Client: My starting design is this nanobody: DVQLVESGGGLVQAGGSLRVSCAASGRTSSIQITGWFRQAPGKEREFVAAILVHVGYLYYADSVKGRFTISRDSAKNTVYLQMNSLKPEDTAVYYCAAMALGYQFVSFSEDQFAYWGQGTQVTVSS
Its target is a DUF5348 domain-containing protein from Oscillibacter: MREGILIPDMQSGRADIHFSSDDCYGGLHCGTTMDIWLNEQWVPTRIEMDSRGWFLVGVQIETLWGQRVRIRW

Structure prediction before any mutation:
Amino acid sequence: MREGILIPDMQSGRADIHFSSDDCYGGLHCGTTMDIWLNEQWVPTRIEMDSRGWFLVGVQIETLWGQRVRIRW
Amino acid sequence: DVQLVESGGGLVQAGGSLRVSCAASGRTSSIQITGWFRQAPGKEREFVAAILVHVGYLYYADSVKGRFTISRDSAKNTVYLQMNSLKPEDTAVYYCAAMALGYQFVSFSEDQFAYWGQGTQVTVSS
């Protein structure tokens, strides 16, 4: 599993994960599973998109962008 | 609510530099992205640069990449745009804009930004 932060990617029009320097996941797709760091623990979730934009299923968060996540590399 | 006030615009010769500032006040904890747009006379307003304020991730339009640098002073709730190697085509009113919490779009179109400043004029003479 590799850690990064959730970012918007203007070029692809998708959510993405920034790992380090110029290293990103490369544009997330709906159904992609990951863990989000919440309340001092990793919580399994997945990313989806609807008419309001991108979201993580089953988690209560105020913001999506900038969240600490980890994903199978 | 959130108020944005731009400053630092002016007249500068081509090849010169200028720094514009955007001071935020009010409920600034509700801001996740602060950006700069610009509008030249007779043209549509276009995206210039943005910063994801809590983690410092940066975005630039291709037309300004390598010449402009966006940055933030969190203690002052102020975002800066350092504009170097200015060209006459950079002449525009520069607007500060902020994306509120709950926005999860990726396009950075102006309709994604809830708060806007009144703009500051930047004029680049040849």
How does it sit, numbering each chain sequentially?

Consultant: All structures and outcomes here are computed predictions, not measurements. In the binder's CDR2, Leu52 rests on target Trp65, Val55 on Ile5 and Gly66, and Tyr57 on Ile7 and His18, while Tyr59 hydrogen-bonds to the backbone of Pro8. In CDR3, Gln104 pairs backbones with target Trp54, and Val106 and Phe108 cover the target's Pro8 region.

Client: What does the first trial, Y103A in CDR3, do?

Consultant: It ranks better and becomes the baseline. Binder Tyr103 has no stable contact, whereas alanine grazes target Trp65. Binder Gly102 and Phe105 gain backbone hydrogen bonds to target Glu62 and Trp65, so removing the ring may let the loop settle.

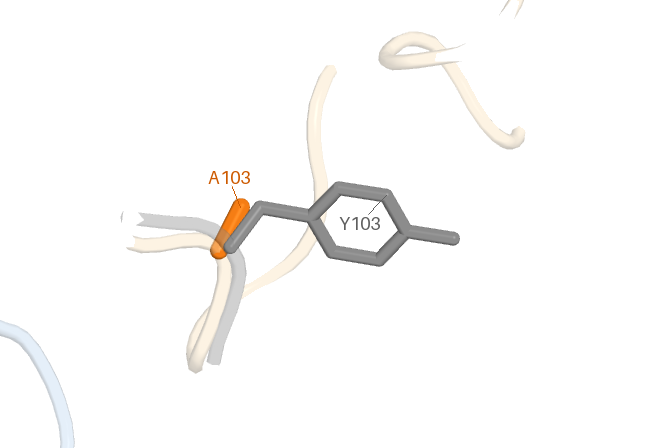
Y103A, old side chain gray and new orange, with no target residue (blue elsewhere) near enough to draw. Dashes in these pictures mark polar contacts in a single prediction; only those that persist from model to model count as bonds in the text.

Client: And L52R+L101D, in CDR2 and CDR3?

Consultant: That scores far below the baseline, with no reliable pose. The leucines lie against target Trp65 and Thr63, where charges may be costly to bury, though neither substitution is isolated.

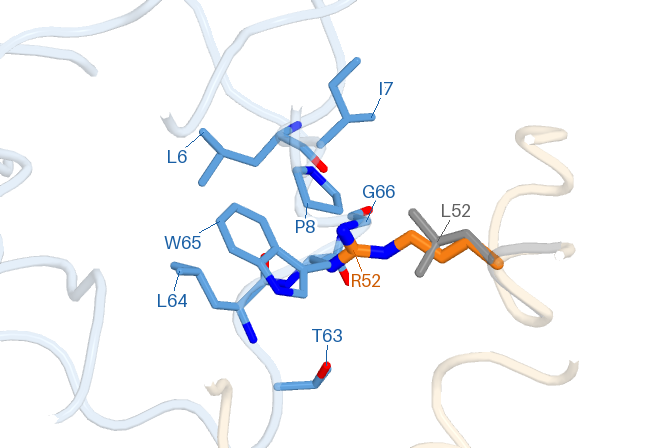
L52R overlaid on the earlier pose, near target Ile7, Pro8 and Trp65.

Client: What about Q104R+V106P, both in CDR3?

Consultant: The calculation favors the pair, and both are kept. Binder Arg104 retains the backbone pairing with target Trp54 and adds a salt bridge to Asp50, despite the target's positive Arg52 nearby. Binder Pro106 keeps valine's contacts, adds target Trp54 and may stiffen the loop. Either could drive the gain.

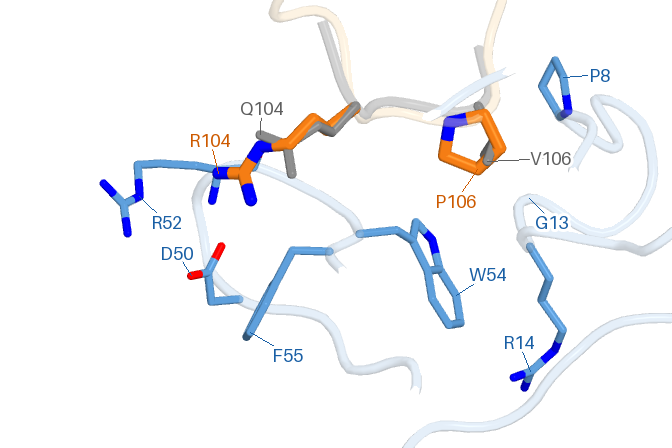
Q104R+V106P with target Pro8, Asp50, Arg52 and Trp54.

Client: How does Y57W+R104G fare?

Consultant: It ranks far worse and cannot be placed confidently. Glycine cannot bridge to target Asp50, and tryptophan may crowd the tyrosine's site on target Ile7 and His18.

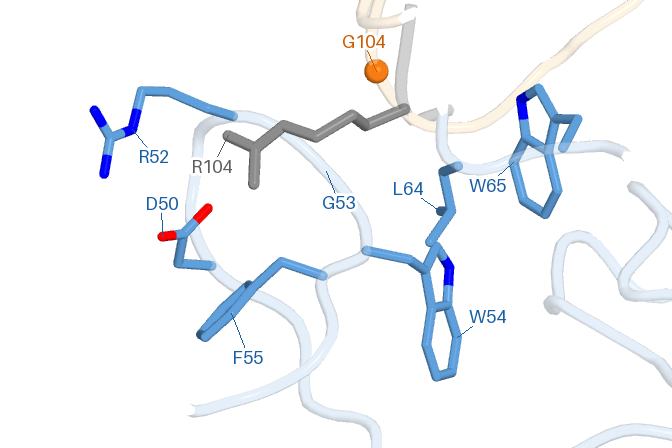
R104G overlaid on the earlier pose, near target Asp50 and Trp54.

Client: And Y59W+L101Q?

Consultant: The modelled interface deteriorates, so the baseline stays. Binder Trp59 still hydrogen-bonds to target Pro8 but loses Met10, while position 101 moves from target Thr63 to Glu62. The lost packing may outweigh a regained backbone bond from binder Gly102.

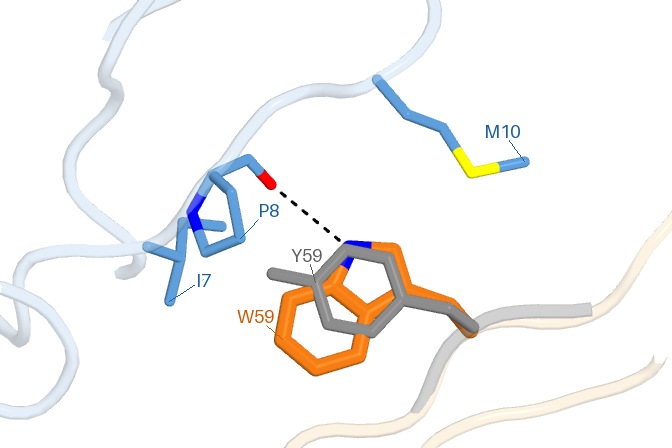
Y59W beside target Ile7, Pro8 and Met10.

Client: What happens with Q32L, in CDR1?

Consultant: It scores above the baseline and is carried forward. Glutamine lies on target Thr63, whereas leucine reaches Trp65, whose ring plausibly suits a nonpolar neighbor. Other contacts rearrange, with binder Ile33 moving from target Trp65 to Met10 and binder Phe105 gaining target Trp54.

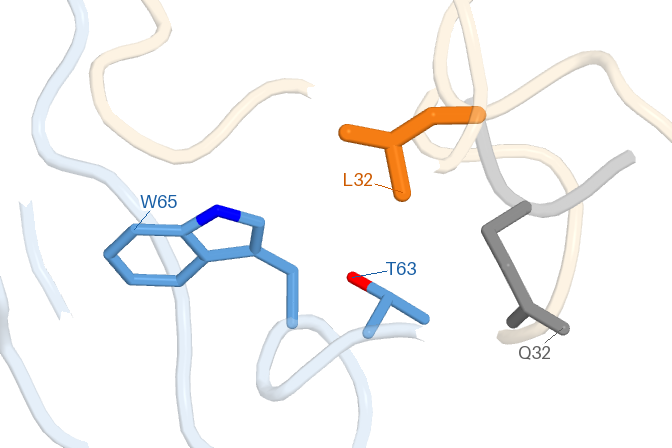
Q32L beside target Thr63 and Trp65.

Client: And L52D+R104W?

Consultant: The calculation strongly disfavors it and finds no dependable pose. Tryptophan gives up the charge that pairs with target Asp50, and aspartate brings a charge to the largely nonpolar patch around target Ile7, Pro8 and Trp65. Both could contribute.

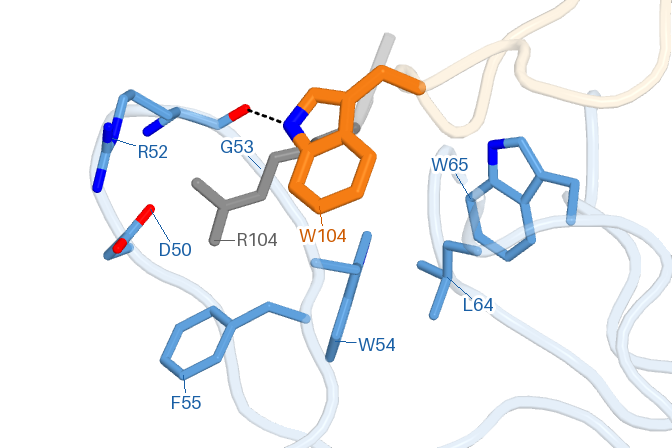
R104W among target Asp50, Arg52, Trp54 and Phe55.

Client: What about L32G+P106D?

Consultant: It ranks far worse, again without a trustworthy pose. Glycine removes the side chain resting on target Trp65, and aspartate is probably a poor replacement for proline's nonpolar ring against target Pro8 and Trp65.

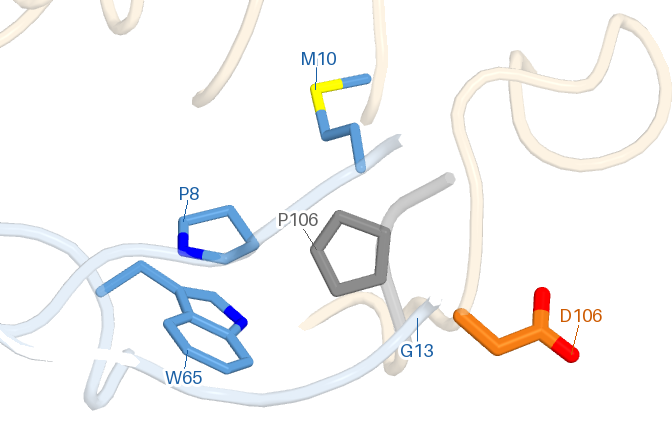
P106D overlaid on the earlier pose, near target Pro8 and Trp65.

Client: How about L32F+Y59F?

Consultant: This scores far below the baseline. Without its hydroxyl, binder residue 59 loses the hydrogen bond to target Pro8, and the bulkier residue 32 sits on target Thr63 instead of Trp65. Their separate costs are unknown.

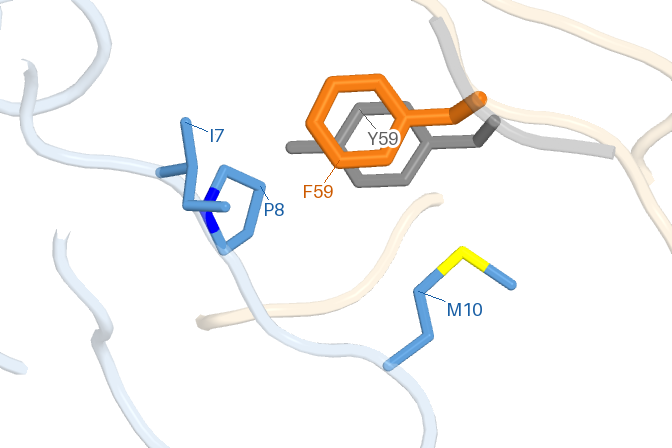
Y59F beside target Ile7, Pro8 and Met10.

Client: And F105Y alone, in CDR3?

Consultant: It ranks worse. Phenylalanine nestles against target Gly13, Met49 and Trp54, whereas tyrosine moves to Arg52 and Gly53 and hydrogen-bonds to the backbone of Ser51. Here the new bond apparently fails to repay the lost packing.

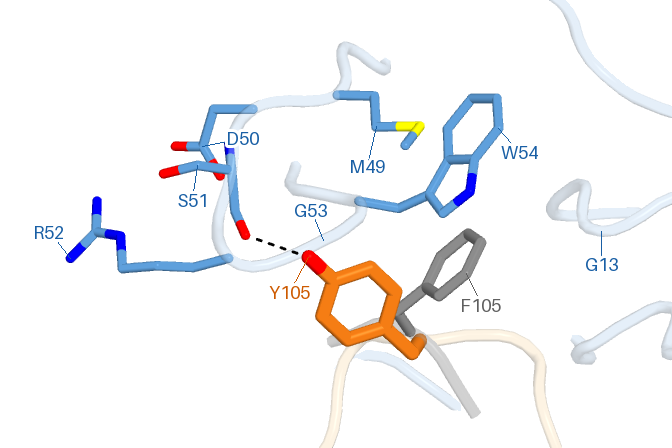
F105Y among target Met49, Ser51, Arg52 and Trp54.

Client: What if it comes as A103L+F105Y?

Consultant: That ranks about level, leaving the baseline unchanged. Binder Tyr105 now keeps phenylalanine's contacts, and residue 103 bonds to target Trp65 through its backbone, which either side chain allows. Binder Phe108 loses its backbone bond to target Met10, and binder Phe113 its packing there.

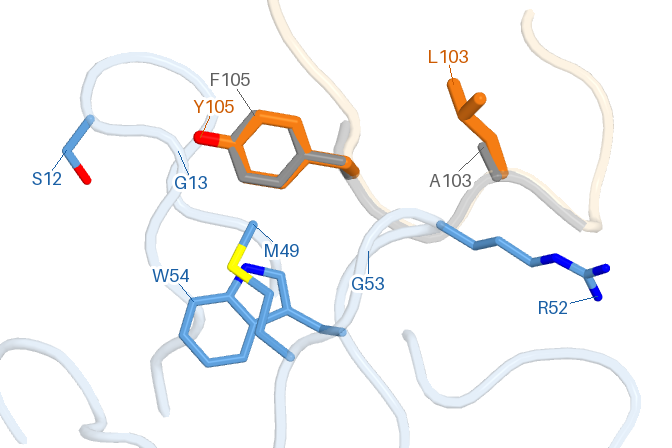
A103L+F105Y with target Gly13, Met49 and Trp54.

Client: And Y57S+F105G?

Consultant: It is heavily disfavored, and no convincing pose emerges. Two aromatic rings vanish together, presumably uncovering target Ile7 and His18 at one site and Met49 and Trp54 at the other.

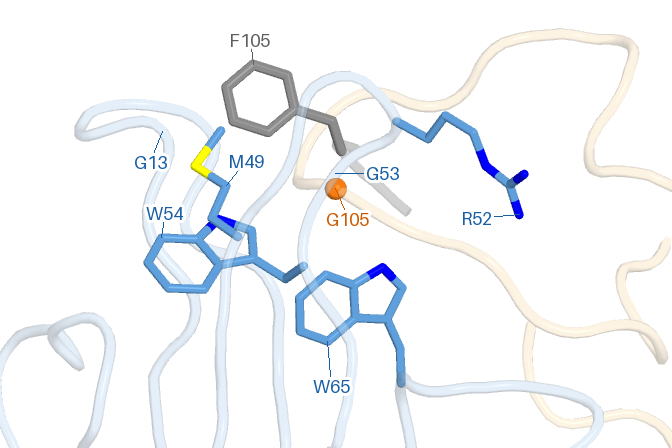
F105G near target Gly13, Met49 and Trp54.

Client: What does L101R+P106V do?

Consultant: It scores below the baseline. Binder Arg101 forms a salt bridge with target Glu62, replacing leucine's packing on Glu62 and Thr63. Valine keeps proline's partners, but binder Phe105 loses target Trp54, and Phe108 its backbone bond to target Met10. An added salt bridge need not offset losses along the loop.

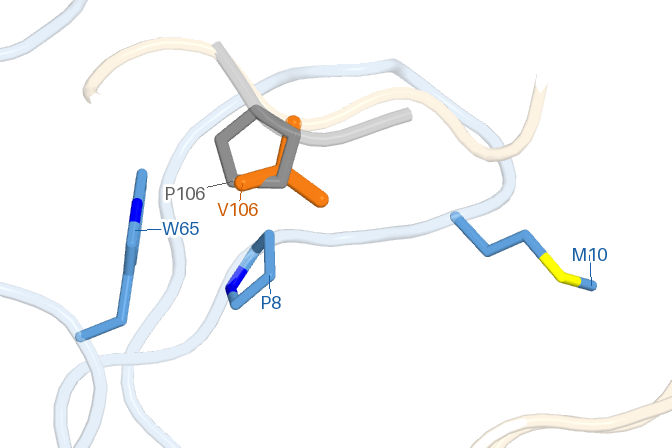
P106V beside target Pro8, Met10 and Trp65.

Client: And L52T+F113L, in CDR2 and CDR3?

Consultant: That ranks far worse, with no reliable placement. Binder Leu52 only brushes the target around Trp65, and binder Phe113 leans on target Met10. These modest contacts do not readily explain so large a drop.

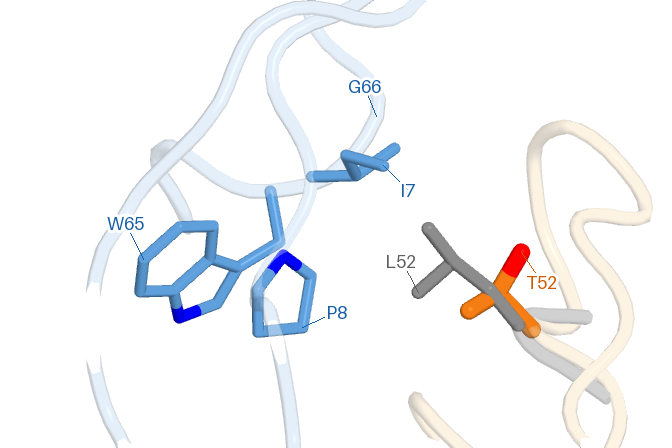
L52T overlaid on the earlier pose, near target Ile7, Pro8 and Trp65.

Client: How does Y59F+F108P turn out?

Consultant: The modelled interface deteriorates sharply, and the pose shifts. Binder Phe59 lacks the hydroxyl that bonds to target Pro8. Binder Pro108 loses the backbone bond to target Met10, perhaps because proline has no amide hydrogen and constrains the chain.

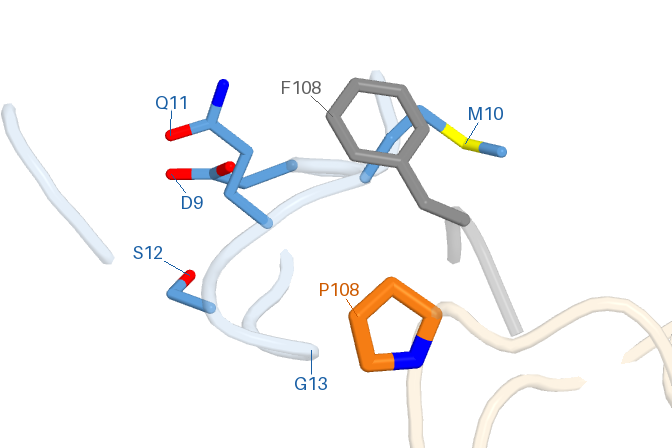
F108P near target Met10, Gln11 and Gly13, with the old binder overlaid on the new pose.

Client: And F105Y+F108V?

Consultant: The pair ranks better and becomes the baseline. Binder Tyr105 stays on target Gly13, Met49 and Trp54, while Val108 preserves the backbone bond to target Met10 and the packing on Met10 and Gln11. Since F105Y alone ranks worse, valine seems to make the difference, possibly in concert with tyrosine. The contacts do not show why.

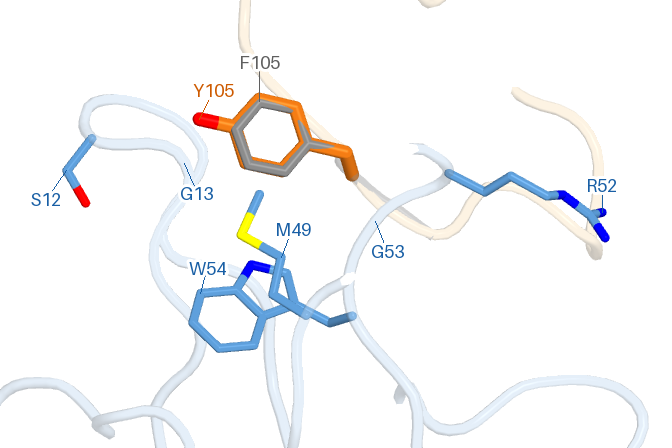
F105Y among target Gly13, Met49 and Trp54.

Client: What about L32F+I33N, both in CDR1?

Consultant: The calculation strongly disfavors it. Binder Phe32 still meets target Trp65, but polar Asn33 hardly reaches target Met10, where isoleucine packs. Binder Tyr105 also leaves target Gly13 and Met49. Both trials containing L32F fare badly, though neither isolates it.

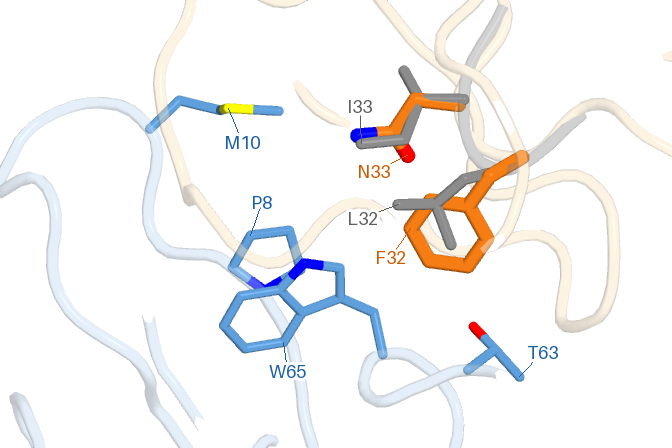
L32F+I33N with target Met10, Thr63 and Trp65.

Client: And H54S+S107T, in CDR2 and CDR3?

Consultant: The modelled interface improves, and both are kept. Binder His54 has no lasting contact, whereas serine skims target Trp65 and Gly66. Binder Thr107 brushes target Gly13 as well as Met10. Such faint contacts leave the gain unexplained.

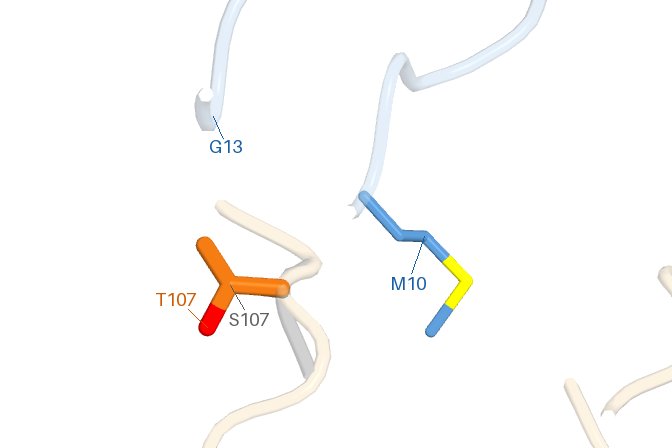
S107T beside target Met10 and Gly13.

Client: Which design comes out best overall?

Consultant: The one carrying Q32L+H54S+Y103A+Q104R+F105Y+V106P+S107T+F108V, which ranks far better than the start and has a confidently predicted interface: DVQLVESGGGLVQAGGSLRVSCAASGRTSSILITGWFRQAPGKEREFVAAILVSVGYLYYADSVKGRFTISRDSAKNTVYLQMNSLKPEDTAVYYCAAMALGARYPTVSEDQFAYWGQGTQVTVSS

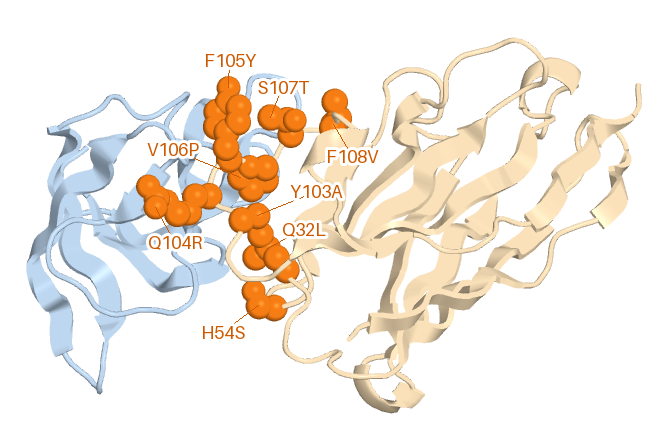
The final complex, target pale blue and binder pale orange, with side chains that differ from the start as orange spheres.

Client: So what does this target want from a binder?

Consultant: The predictions favor nonpolar cover for target Pro8, Met10 and Trp65, supplied by binder Leu32, Ile33, Pro106, Val108 and Phe113. They favor aromatic rings at binder 57, on target Ile7 and His18, and at binder 105, on target Gly13 and Met49, with leucine at 101 against target Glu62 and Thr63. The preferred polar anchors are binder Tyr59's hydroxyl to target Pro8, binder Arg104's charge to target Asp50, and backbone bonds from binder 103, 104 and 108, with alanine preferred over tyrosine at 103.

They disfavor binders with charge at 52, 101 or 106, polar replacements at 33 or 52, glycine or phenylalanine at 32, proline at 108, or loss of those rings and anchors. Most of these warnings come from paired substitutions, so each position's share remains an inference.